# Tuning an antibody against a UPF0033 domain

Our target is the UPF0033 domain-containing protein from Thermosynechococcus.

Target sequence: METLDLRGTPCPLNFVRTKLRLQQLPPQQPLEVWLDAGEPIEQVPDSLRMAGYEVLRIEPRQDYFALQVQRPA

Starting antibody Fv, numbered sequentially along each chain: VH: QVQLQQPGAELVKPGASVKLSCKASGYTFTDHYMHWVKQRPGRGLEWIGRIYPQIDAVAYNEKFKSKATLQVDKPSSTAYMQLSSLTSEDSAVYYCARLNLNYRFILDYWGQGTTLTVSS VL: QAVVTQESALTTSPGETVTLTCRSSTGAAALGHSMNWVQEKPDHLFTGLIGGTRLRLPGVPARFSGSLIGDKAALTITGGQTEDEAIYFCALRYSTSWVFGGGTKLTVL

Co-folded model of the target and the binder:
Amino acid sequence: METLDLRGTPCPLNFVRTKLRLQQLPPQQPLEVWLDAGEPIEQVPDSLRMAGYEVLRIEPRQDYFALQVQRPA
Amino acid sequence: QVQLQQPGAELVKPGASVKLSCKASGYTFTDHYMHWVKQRPGRGLEWIGRIYPQIDAVAYNEKFKSKATLQVDKPSSTAYMQLSSLTSEDSAVYYCARLNLNYRFILDYWGQGTTLTVSS
Amino acid sequence: QAVVTQESALTTSPGETVTLTCRSSTGAAALGHSMNWVQEKPDHLFTGLIGGTRLRLPGVPARFSGSLIGDKAALTITGGQTEDEAIYFCALRYSTSWVFGGGTKLTVL
């Protein structure tokens, strides 16, 4: 699974970079994105769903979150 | 097995402060946001704020920003809300509730609530 | 600020299907924001039911379902039971902020 580290990257740049990376992947190929707590994890998953991407899961890691997201079929 | 334990009642005088507790068990405390909600009869529910225990990251409803302070004690898996300058408008039931980041973010488990009475 | 509106009270009978509705003044549900449902039973017993407008939590009976109808979130209880008598709150999550509806008191007779 490809990983994109966006810790330290503020909104909305973290969303834009996630979108750009997803556009380079085949449909239904998961991308794991690392997001800070606070606004990044509270906002980026919603923005991705509203843009038509599939949020598969969110996993807490000590001081950040791992978001798994993909393009729909 | 997830439980959020709150004291049932607190009686305090106007002008004082109170620190309400919420002891978590059955899950990794630092992995979940903790939210606080106010309930008054006939007024429904009001969101007060939330804290991410891992890093003490807080956010508040603007209405409560000067009223409430959220804190945690990680070793005891306990969340706290301090309410200052109490008035009769602060008499309510206060809940802690755990955020589940899955299911598109839902408050899945709630404490039984603490009934705060502000009375002279 | 968004206002979340729910029916104040509804009455149903055991075995009947009832639908509770929830609308944000901003139309947030139709724009993809999460509408959630929680249940309050006597003595302040709150339980999460539905997250993300449609997603039933583990342990919630299958008779509860969430849906989106236009700009309204809907909670449907198919084959309601006497223990479903409760107050049902709808909640809008808007980034970090939560806005609750006034609650719908469901009576099962």
């Amino acid at each position: 699974m490809e990983t994109l580290d966006l810790r330290g990257t503020p909104c909305p740049l973290n969303f834009v970079r996630t979108k750009l990376r997803l556009q380079q992947l085949p449909p239904q190929q998961p991308l794991e994105v690392w997001l800070d707590a606070g606004e990044p994890i509270e906002q980026v998953p919603d923005s991705l769903r509203m843009a038509g991407y599939e949020v598969l899961r969110i996993e807490p890691r000590q001081d950040y979150f791992a978001l798994q997201v993909q393009r729909p079929a | 097995q997830v439980q959020l334990q709150q004291p049932g009642a607190e009686l305090v005088k106007p002008g004082a402060s109170v620190k309400l507790s919420c002891k978590a068990s059955g899950y990794t405390f630092t992995d979940h946001y903790m939210h606080w909600v106010k309930q008054r009869p006939g007024r429904g529910l009001e969101w007060i704020g939330r804290i991410y225990p891992q890093i003490d990251a807080v956010a508040y409803n603007e209405k409560f920003k000067s009223k409430a302070t959220l804190q945690v004690d990680k070793p005891s898996s306990t969340a706290y809300m301090q309410l200052s300058s109490l008035t009769s408008e602060d008499s309510a039931v206060y809940y802690c509730a755990r955020l589940n980041l899955n299911y598109r973010f839902i408050l899945d488990y709630w404490g039984q609530g603490t009934t705060l009475t502000v009375s002279s | 600020q968004a206002v979340v509106t729910q029916e104040s009270a509804l009455t149903t009978s055991p075995g009947e299907t009832v639908t509770l509705t929830c609308r944000s003044s901003t139309g947030a549900a139709a724009l993809g924001h999460s509408m959630n449902w929680v249940q309050e039973k006597p003595d302040h017993l709150f339980t999460g039911l539905i997250g993300g407008t449609r997603l039933r939590l583990p342990g919630v009976p299958a008779r509860f379902s969430g849906s989106l109808i236009g700009d309204k979130a809907a909670l449907t209880i198919t084959g309601g039971q006497t223990e479903d008598e409760a107050i049902y709150f709808c909640a809008l999550r808007y980034s970090t902020s939560w806005v609750f509806g006034g609650g719908t008191k469901l009576t099962v007779l």

Nothing here is measured at the bench: every structure and every effect on binding is a computed prediction.

## Light R93I

Light R93I is predicted to weaken binding sharply. Light Arg93, in CDR-L3, makes a salt bridge with the target's Asp46 and a hydrogen bond to the backbone of its Glu42, both on a helix. An isoleucine side chain can do neither, and this candidate finds no reliable docking position.

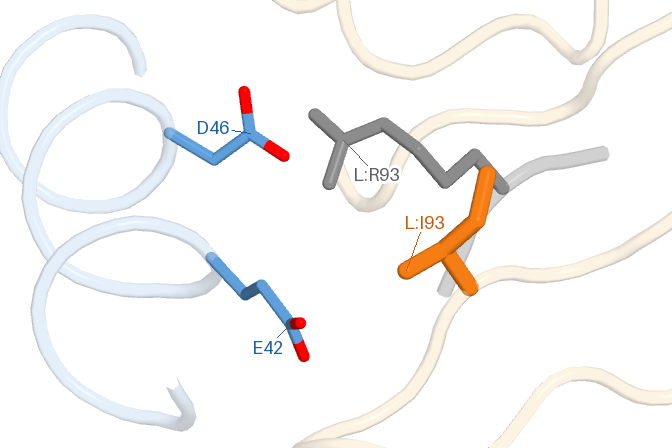
Light R93I near the target's Glu42 and Asp46, with the old side chain gray, the new one orange and target residues blue. The close-ups each come from a single predicted structure, whose polar contacts are dashed; the description keeps to bonds found in a majority of the models.

## Heavy Y52R

With heavy Y52R in place, predicted binding falls steeply. Heavy Tyr52, in CDR-H2, rests against the target's Ala37 and Phe65. With arginine, the placement of the antibody becomes uncertain. A flexible, charged side chain is probably a poor substitute for a ring on this nonpolar patch.

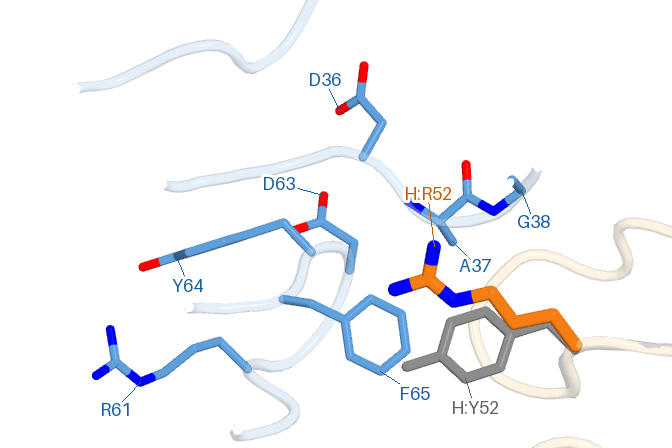
Heavy Y52R, laid onto the earlier design's pose, near target residues including Ala37, Gly38 and Phe65.

## Heavy L101F

In our computational screen, heavy L101F is predicted to strengthen binding. In CDR-H3, phenylalanine touches the same target strand residues as leucine, Ile58 and Phe65, and its broader ring plausibly covers them better. Meanwhile, heavy Tyr33 gives up its packing on the target's Phe65 and gains a hydrogen bond to Glu42. This candidate becomes the running best.

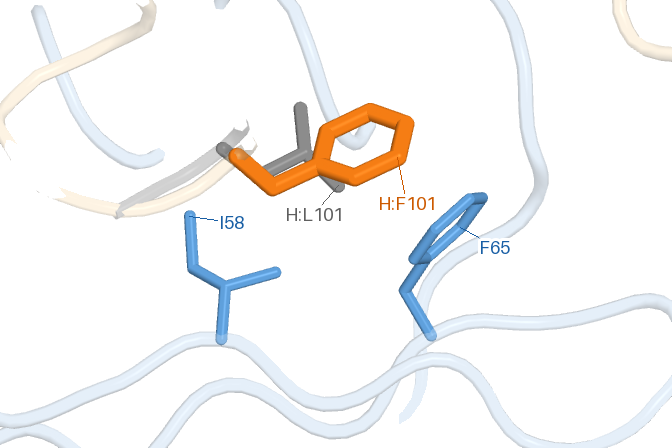
Heavy L101F beside the target's Ile58 and Phe65.

## Heavy D31Y + Y52N

Once heavy D31Y + Y52N is made, we expect a far looser grip than the running best has. Heavy Asp31, in CDR-H1, lies against the target's Pro60, while heavy Tyr52 covers Ala37 and Phe65 and now also hydrogen-bonds to the Gln62 backbone. The candidate has no dependable bound arrangement. Losing the ring is a reasonable suspect, but we cannot separate the two replacements.

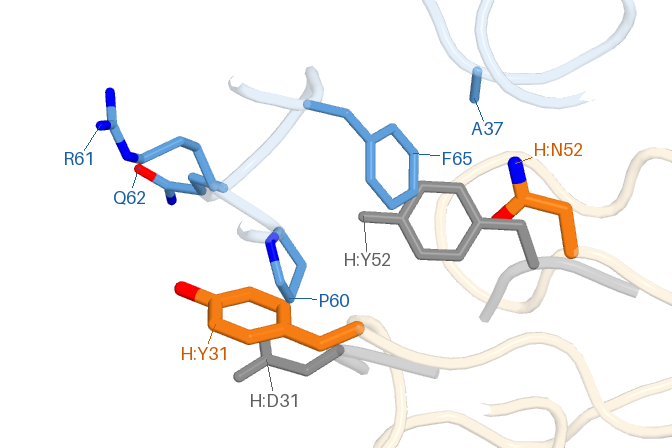
Heavy D31Y + Y52N near the target's Ala37, Pro60, Gln62 and Phe65.

## Light S34I

Light S34I weakens predicted binding. Light Ser34, in CDR-L1, has no lasting contact with the target. Isoleucine reaches the target's Asp46, but neighboring light His33 loses its hold on Met50. So a new contact need not help: this one may crowd a charged group with a greasy side chain.

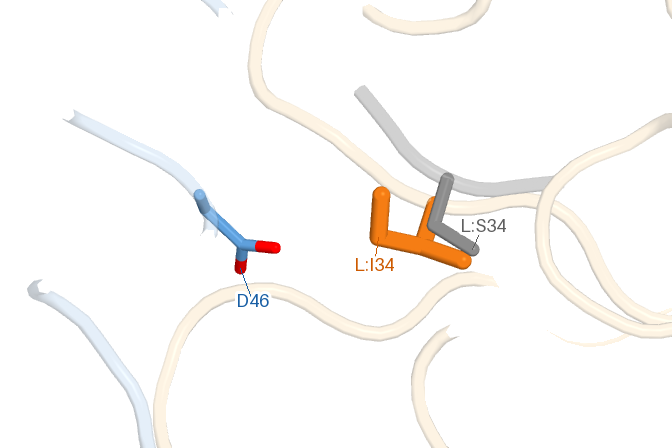
Light S34I beside the target's Asp46.

## Light R93N

With light R93N in place, computed binding drops a long way, and no convincing complex forms. Light Arg93 sits near the target's like-charged Arg49, but its bonds to Asp46 and the Glu42 backbone apparently outweigh that. Asparagine is polar, yet short and neutral. Taken with isoleucine, it suggests this position needs reach and positive charge.

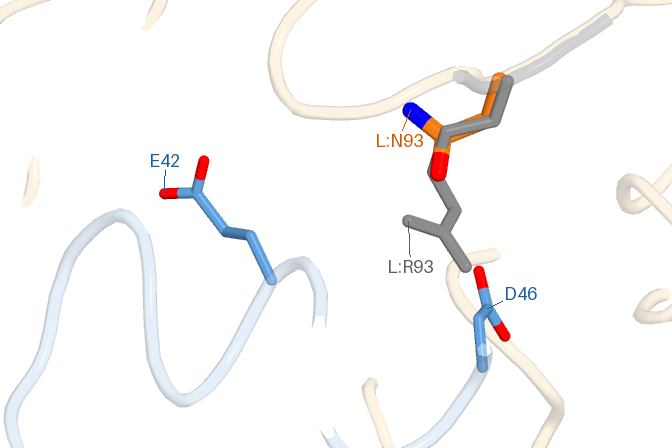
Light R93N near the target's Glu42 and Asp46.

## Heavy A57L

Our screen predicts that heavy A57L strengthens binding. Heavy Ala57, in CDR-H2, makes no steady contact, whereas leucine reaches Ala37 on a target loop. It probably extends the nonpolar cover that heavy Tyr52 provides there. We add Leu57 to the running best.

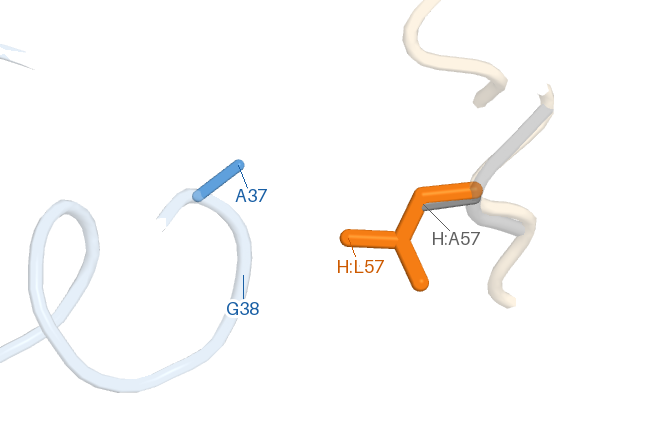
Heavy A57L beside the target's Ala37 and Gly38.

## Heavy Q54N + R104G

Once heavy Q54N + R104G is made, the binder is expected to grip more tightly than the running best does. In CDR-H2, heavy Asn54 keeps glutamine's packing and backbone hydrogen bond at the target's Gln62, while letting go of Asp63. In CDR-H3, heavy Arg104 presses against the target's Arg49, positive against positive, and glycine removes that contact. Relief of repulsion is an appealing explanation, although neither replacement is tested alone. Both join the running best.

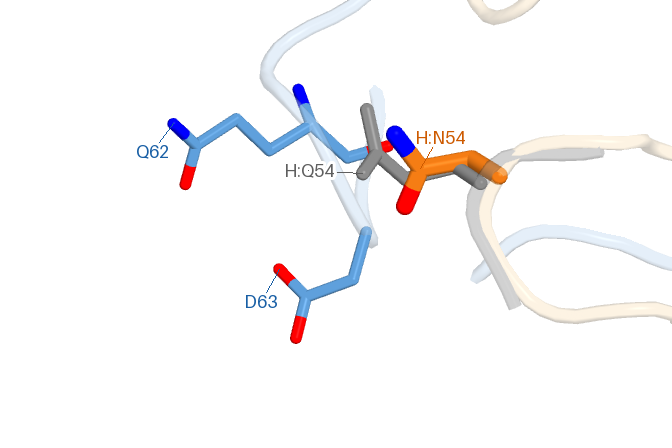
Heavy Q54N beside the target's Gln62 and Asp63.

## Heavy Y52E

Heavy Y52E is predicted to weaken binding greatly. Where tyrosine covers the target's Ala37 and Phe65 and bonds to the Gln62 backbone, glutamate merely grazes Gln62. The losses spread: heavy Tyr33 and light Thr96 drop their hydrogen bonds to the target's Glu42, and heavy Phe105 leaves Ile41. This patch seems to suit neither charge.

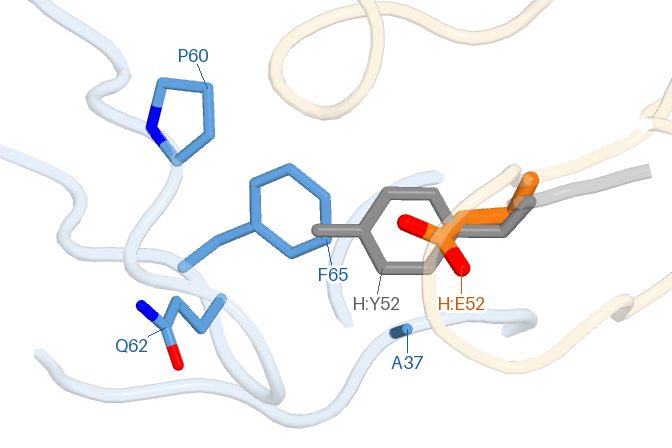
Heavy Y52E near the target's Ala37, Pro60, Gln62 and Phe65.

## Light S95G

With light S95G in place, predicted binding stays about level. Light Ser95, in CDR-L3, leans on the target's Gln43, while glycine only brushes Glu42 and Gln43. The serine contact apparently contributes little, and we keep the running best.

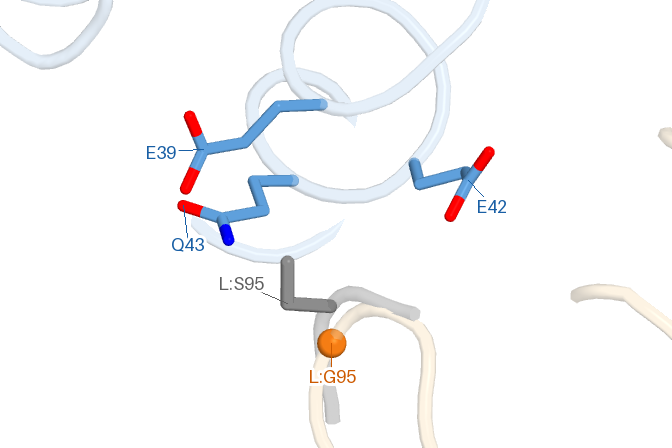
Light S95G near the target's Glu39, Glu42 and Gln43.

## Heavy R50D

In our screen, heavy R50D is predicted to weaken binding severely. Heavy Arg50, in CDR-H2, forms a salt bridge with the target's Glu42. Aspartate would offer that acid another negative charge, which likely explains why the candidate cannot be docked with confidence.

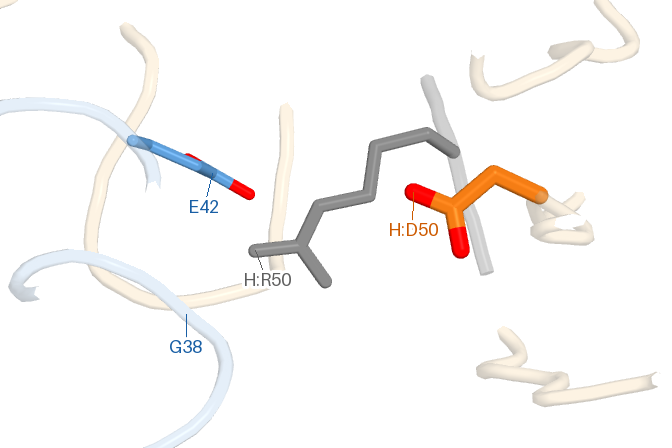
Heavy R50D near the target's Gly38 and Glu42.

## Heavy Y33R

Once heavy Y33R is made, the modelled grip is much looser than that of the running best. Heavy Tyr33, in CDR-H1, packs on the target's Glu42 and hydrogen-bonds to both it and the Gly38 backbone. Arginine keeps the packing and makes a salt bridge with Glu42, but loses Gly38.

Heavy Tyr52 now bonds to the target's Gly38 and Glu42 instead of Gln62, and heavy Asn54 stops packing on Gln62. The salt bridge seems not to pay for this rearrangement, perhaps because heavy Arg50 already supplies that charge.

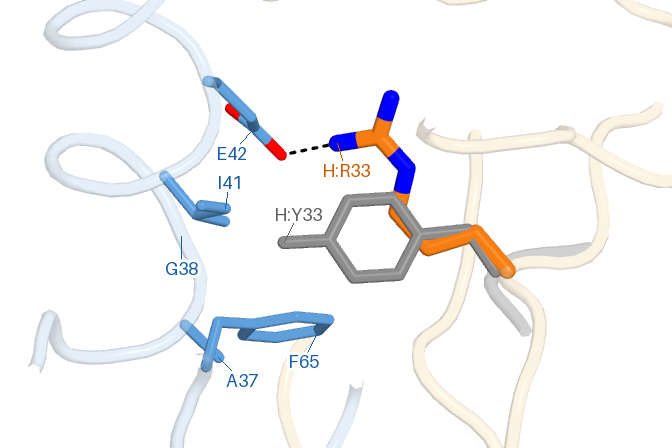
Heavy Y33R among the target's Ala37, Gly38, Ile41, Glu42 and Phe65.

## Heavy N54K + F101Y

Heavy N54K + F101Y leaves predicted binding essentially unchanged. Heavy Lys54 still packs on the target's Gln62, but its backbone bonding partner becomes Arg61. Heavy Tyr101 keeps the target's Ile58 and Phe65 and adds Pro60. Heavy Tyr33 regains Phe65, while heavy Tyr52 loses its bond to Gln62. The replacements may each be neutral or may cancel, and the running best stands.

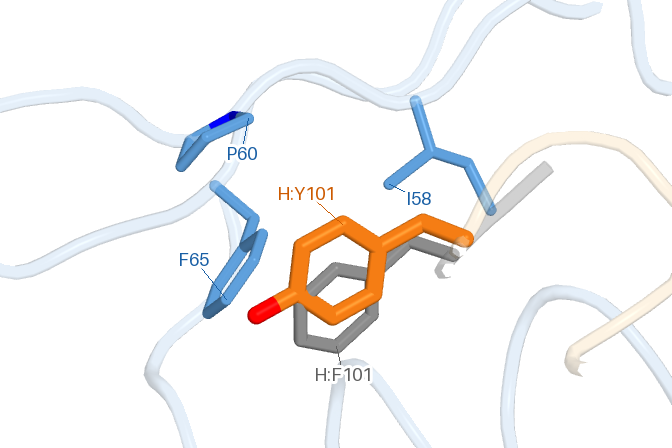
Heavy F101Y beside the target's Ile58, Pro60 and Phe65.

## Heavy Y52L + light R93F

With heavy Y52L + light R93F in place, predicted binding falls heavily. Heavy Leu52 keeps only the target's Phe65, losing Ala37 and Gln62. Light Phe93 lies against the target's Glu42, without arginine's hydrogen bond or its salt bridge to Asp46.

CDR-H3 rearranges too: heavy Phe101 picks up the target's Ile41 and Arg49, and heavy Phe105 trades Ile41 and Ile58 for Pro45. Either replacement could be costly, and the new contacts apparently do not compensate.

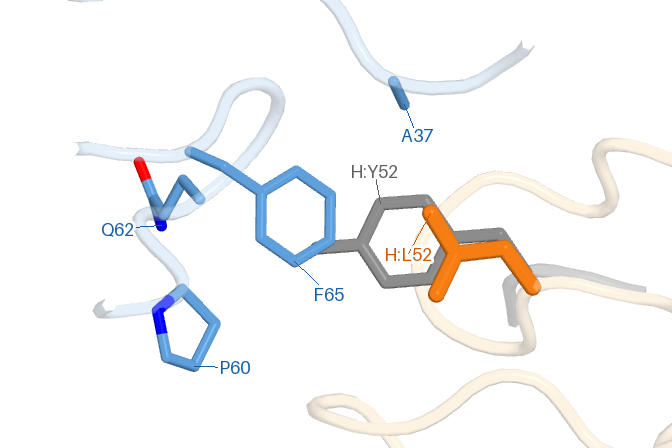
Heavy Y52L near the target's Ala37, Pro60, Gln62 and Phe65.

## Heavy Y33R + light S95L

Our screen predicts that heavy Y33R + light S95L weakens binding substantially. Heavy Arg33 again bridges to the target's Glu42 and loses Gly38, while light Leu95 touches Gln43 as serine does. Heavy Asn102 gains packing on the target's Ile58, but heavy Tyr52, Asn54 and Leu57 all lose contacts at Gln62 or Ala37. Y33R alone brings a large predicted loss, so it could account for this one.

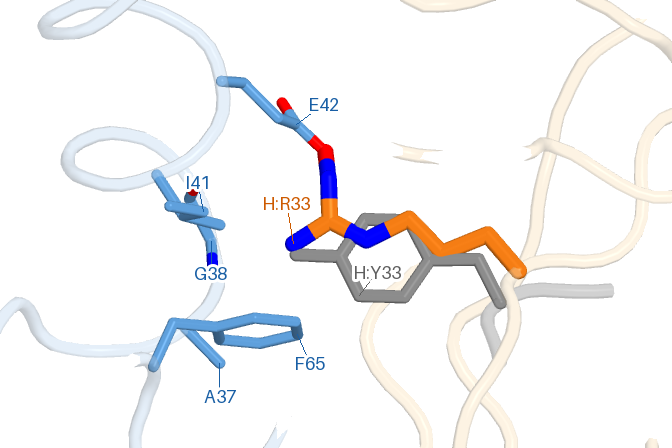
Heavy Y33R among the target's Ala37, Gly38, Ile41, Glu42 and Phe65.

## Heavy L57Y

Once heavy L57Y is made, the binder is expected to hold the target more loosely than the running best does. Tyrosine rests on the target's Gly38 rather than on leucine's partner, Ala37, and heavy Asn54 loses its packing on Gln62. Alanine seems too small for this spot, and tyrosine too bulky.

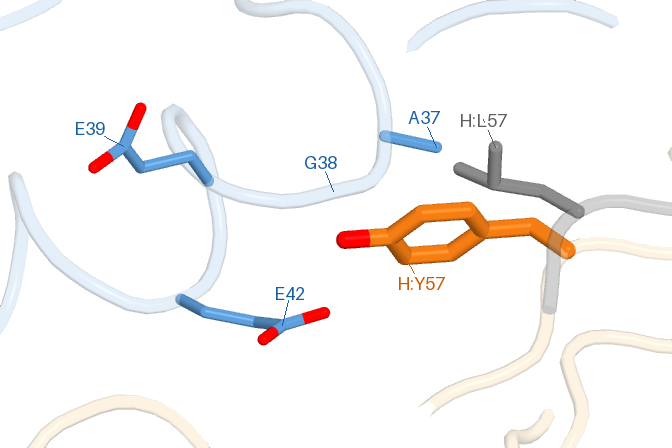
Heavy L57Y near the target's Ala37, Gly38, Glu39 and Glu42.

## Heavy Y52L + light S95E

Heavy Y52L + light S95E is predicted to weaken binding. Heavy Leu52 again retains the target's Phe65 but not Ala37 or Gln62, and light Glu95 scarcely reaches Glu42 and Gln43, where serine packs on Gln43. The missing ring may matter, as may an acid near Glu42. The loss is milder than when Y52L is paired with light R93F, which fits an important role for light Arg93.

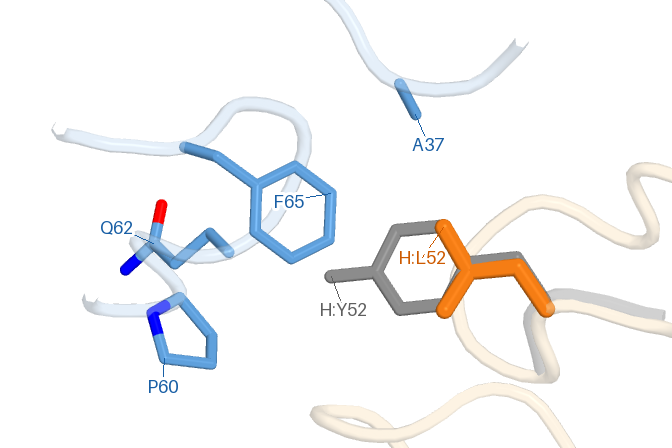
Heavy Y52L near the target's Ala37, Pro60, Gln62 and Phe65.

## The resulting design

The overall best carries heavy Q54N + A57L + L101F + R104G, with the light chain unchanged. It is predicted to bind far better than the start, through a confidently modelled interface.

Final sequence: VH: QVQLQQPGAELVKPGASVKLSCKASGYTFTDHYMHWVKQRPGRGLEWIGRIYPNIDLVAYNEKFKSKATLQVDKPSSTAYMQLSSLTSEDSAVYYCARLNFNYGFILDYWGQGTTLTVSS VL: QAVVTQESALTTSPGETVTLTCRSSTGAAALGHSMNWVQEKPDHLFTGLIGGTRLRLPGVPARFSGSLIGDKAALTITGGQTEDEAIYFCALRYSTSWVFGGGTKLTVL

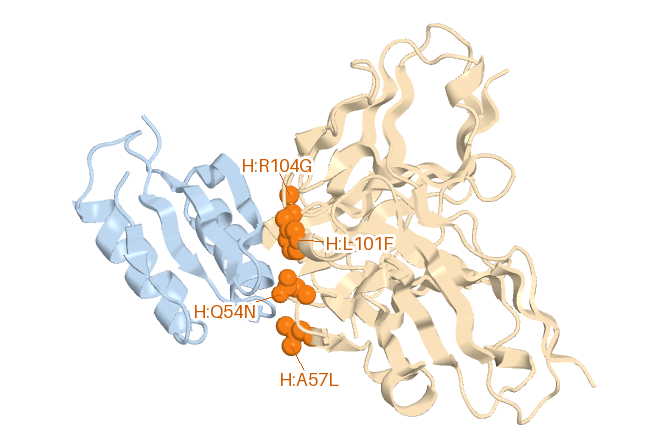
The whole final complex, target pale blue and binder pale orange, with side chains that differ from the start as orange spheres.

## What this target wants

At the target's acidic helix, the predictions favor arginines at heavy 50, for Glu42, and light 93, for Asp46. Heavy 33 does better as tyrosine, bonding to the target's Gly38 and Glu42, than as yet another arginine.

On the nonpolar surface, they favor an aromatic ring at heavy 101 over the target's Ile58 and Phe65, tyrosine at heavy 52 across Ala37 and Phe65, and a medium-sized leucine at heavy 57 against Ala37. Asparagine at heavy 54 and glycine at heavy 104 are favored as a pair, possibly because they leave one less positive charge facing the target's Arg49. Light 95 can spare its side chain.

The predictions argue against removing either salt bridge, putting a charge at heavy 52, or adding bulk such as tyrosine at heavy 57 or isoleucine at light 34, where a new contact comes at the expense of existing ones.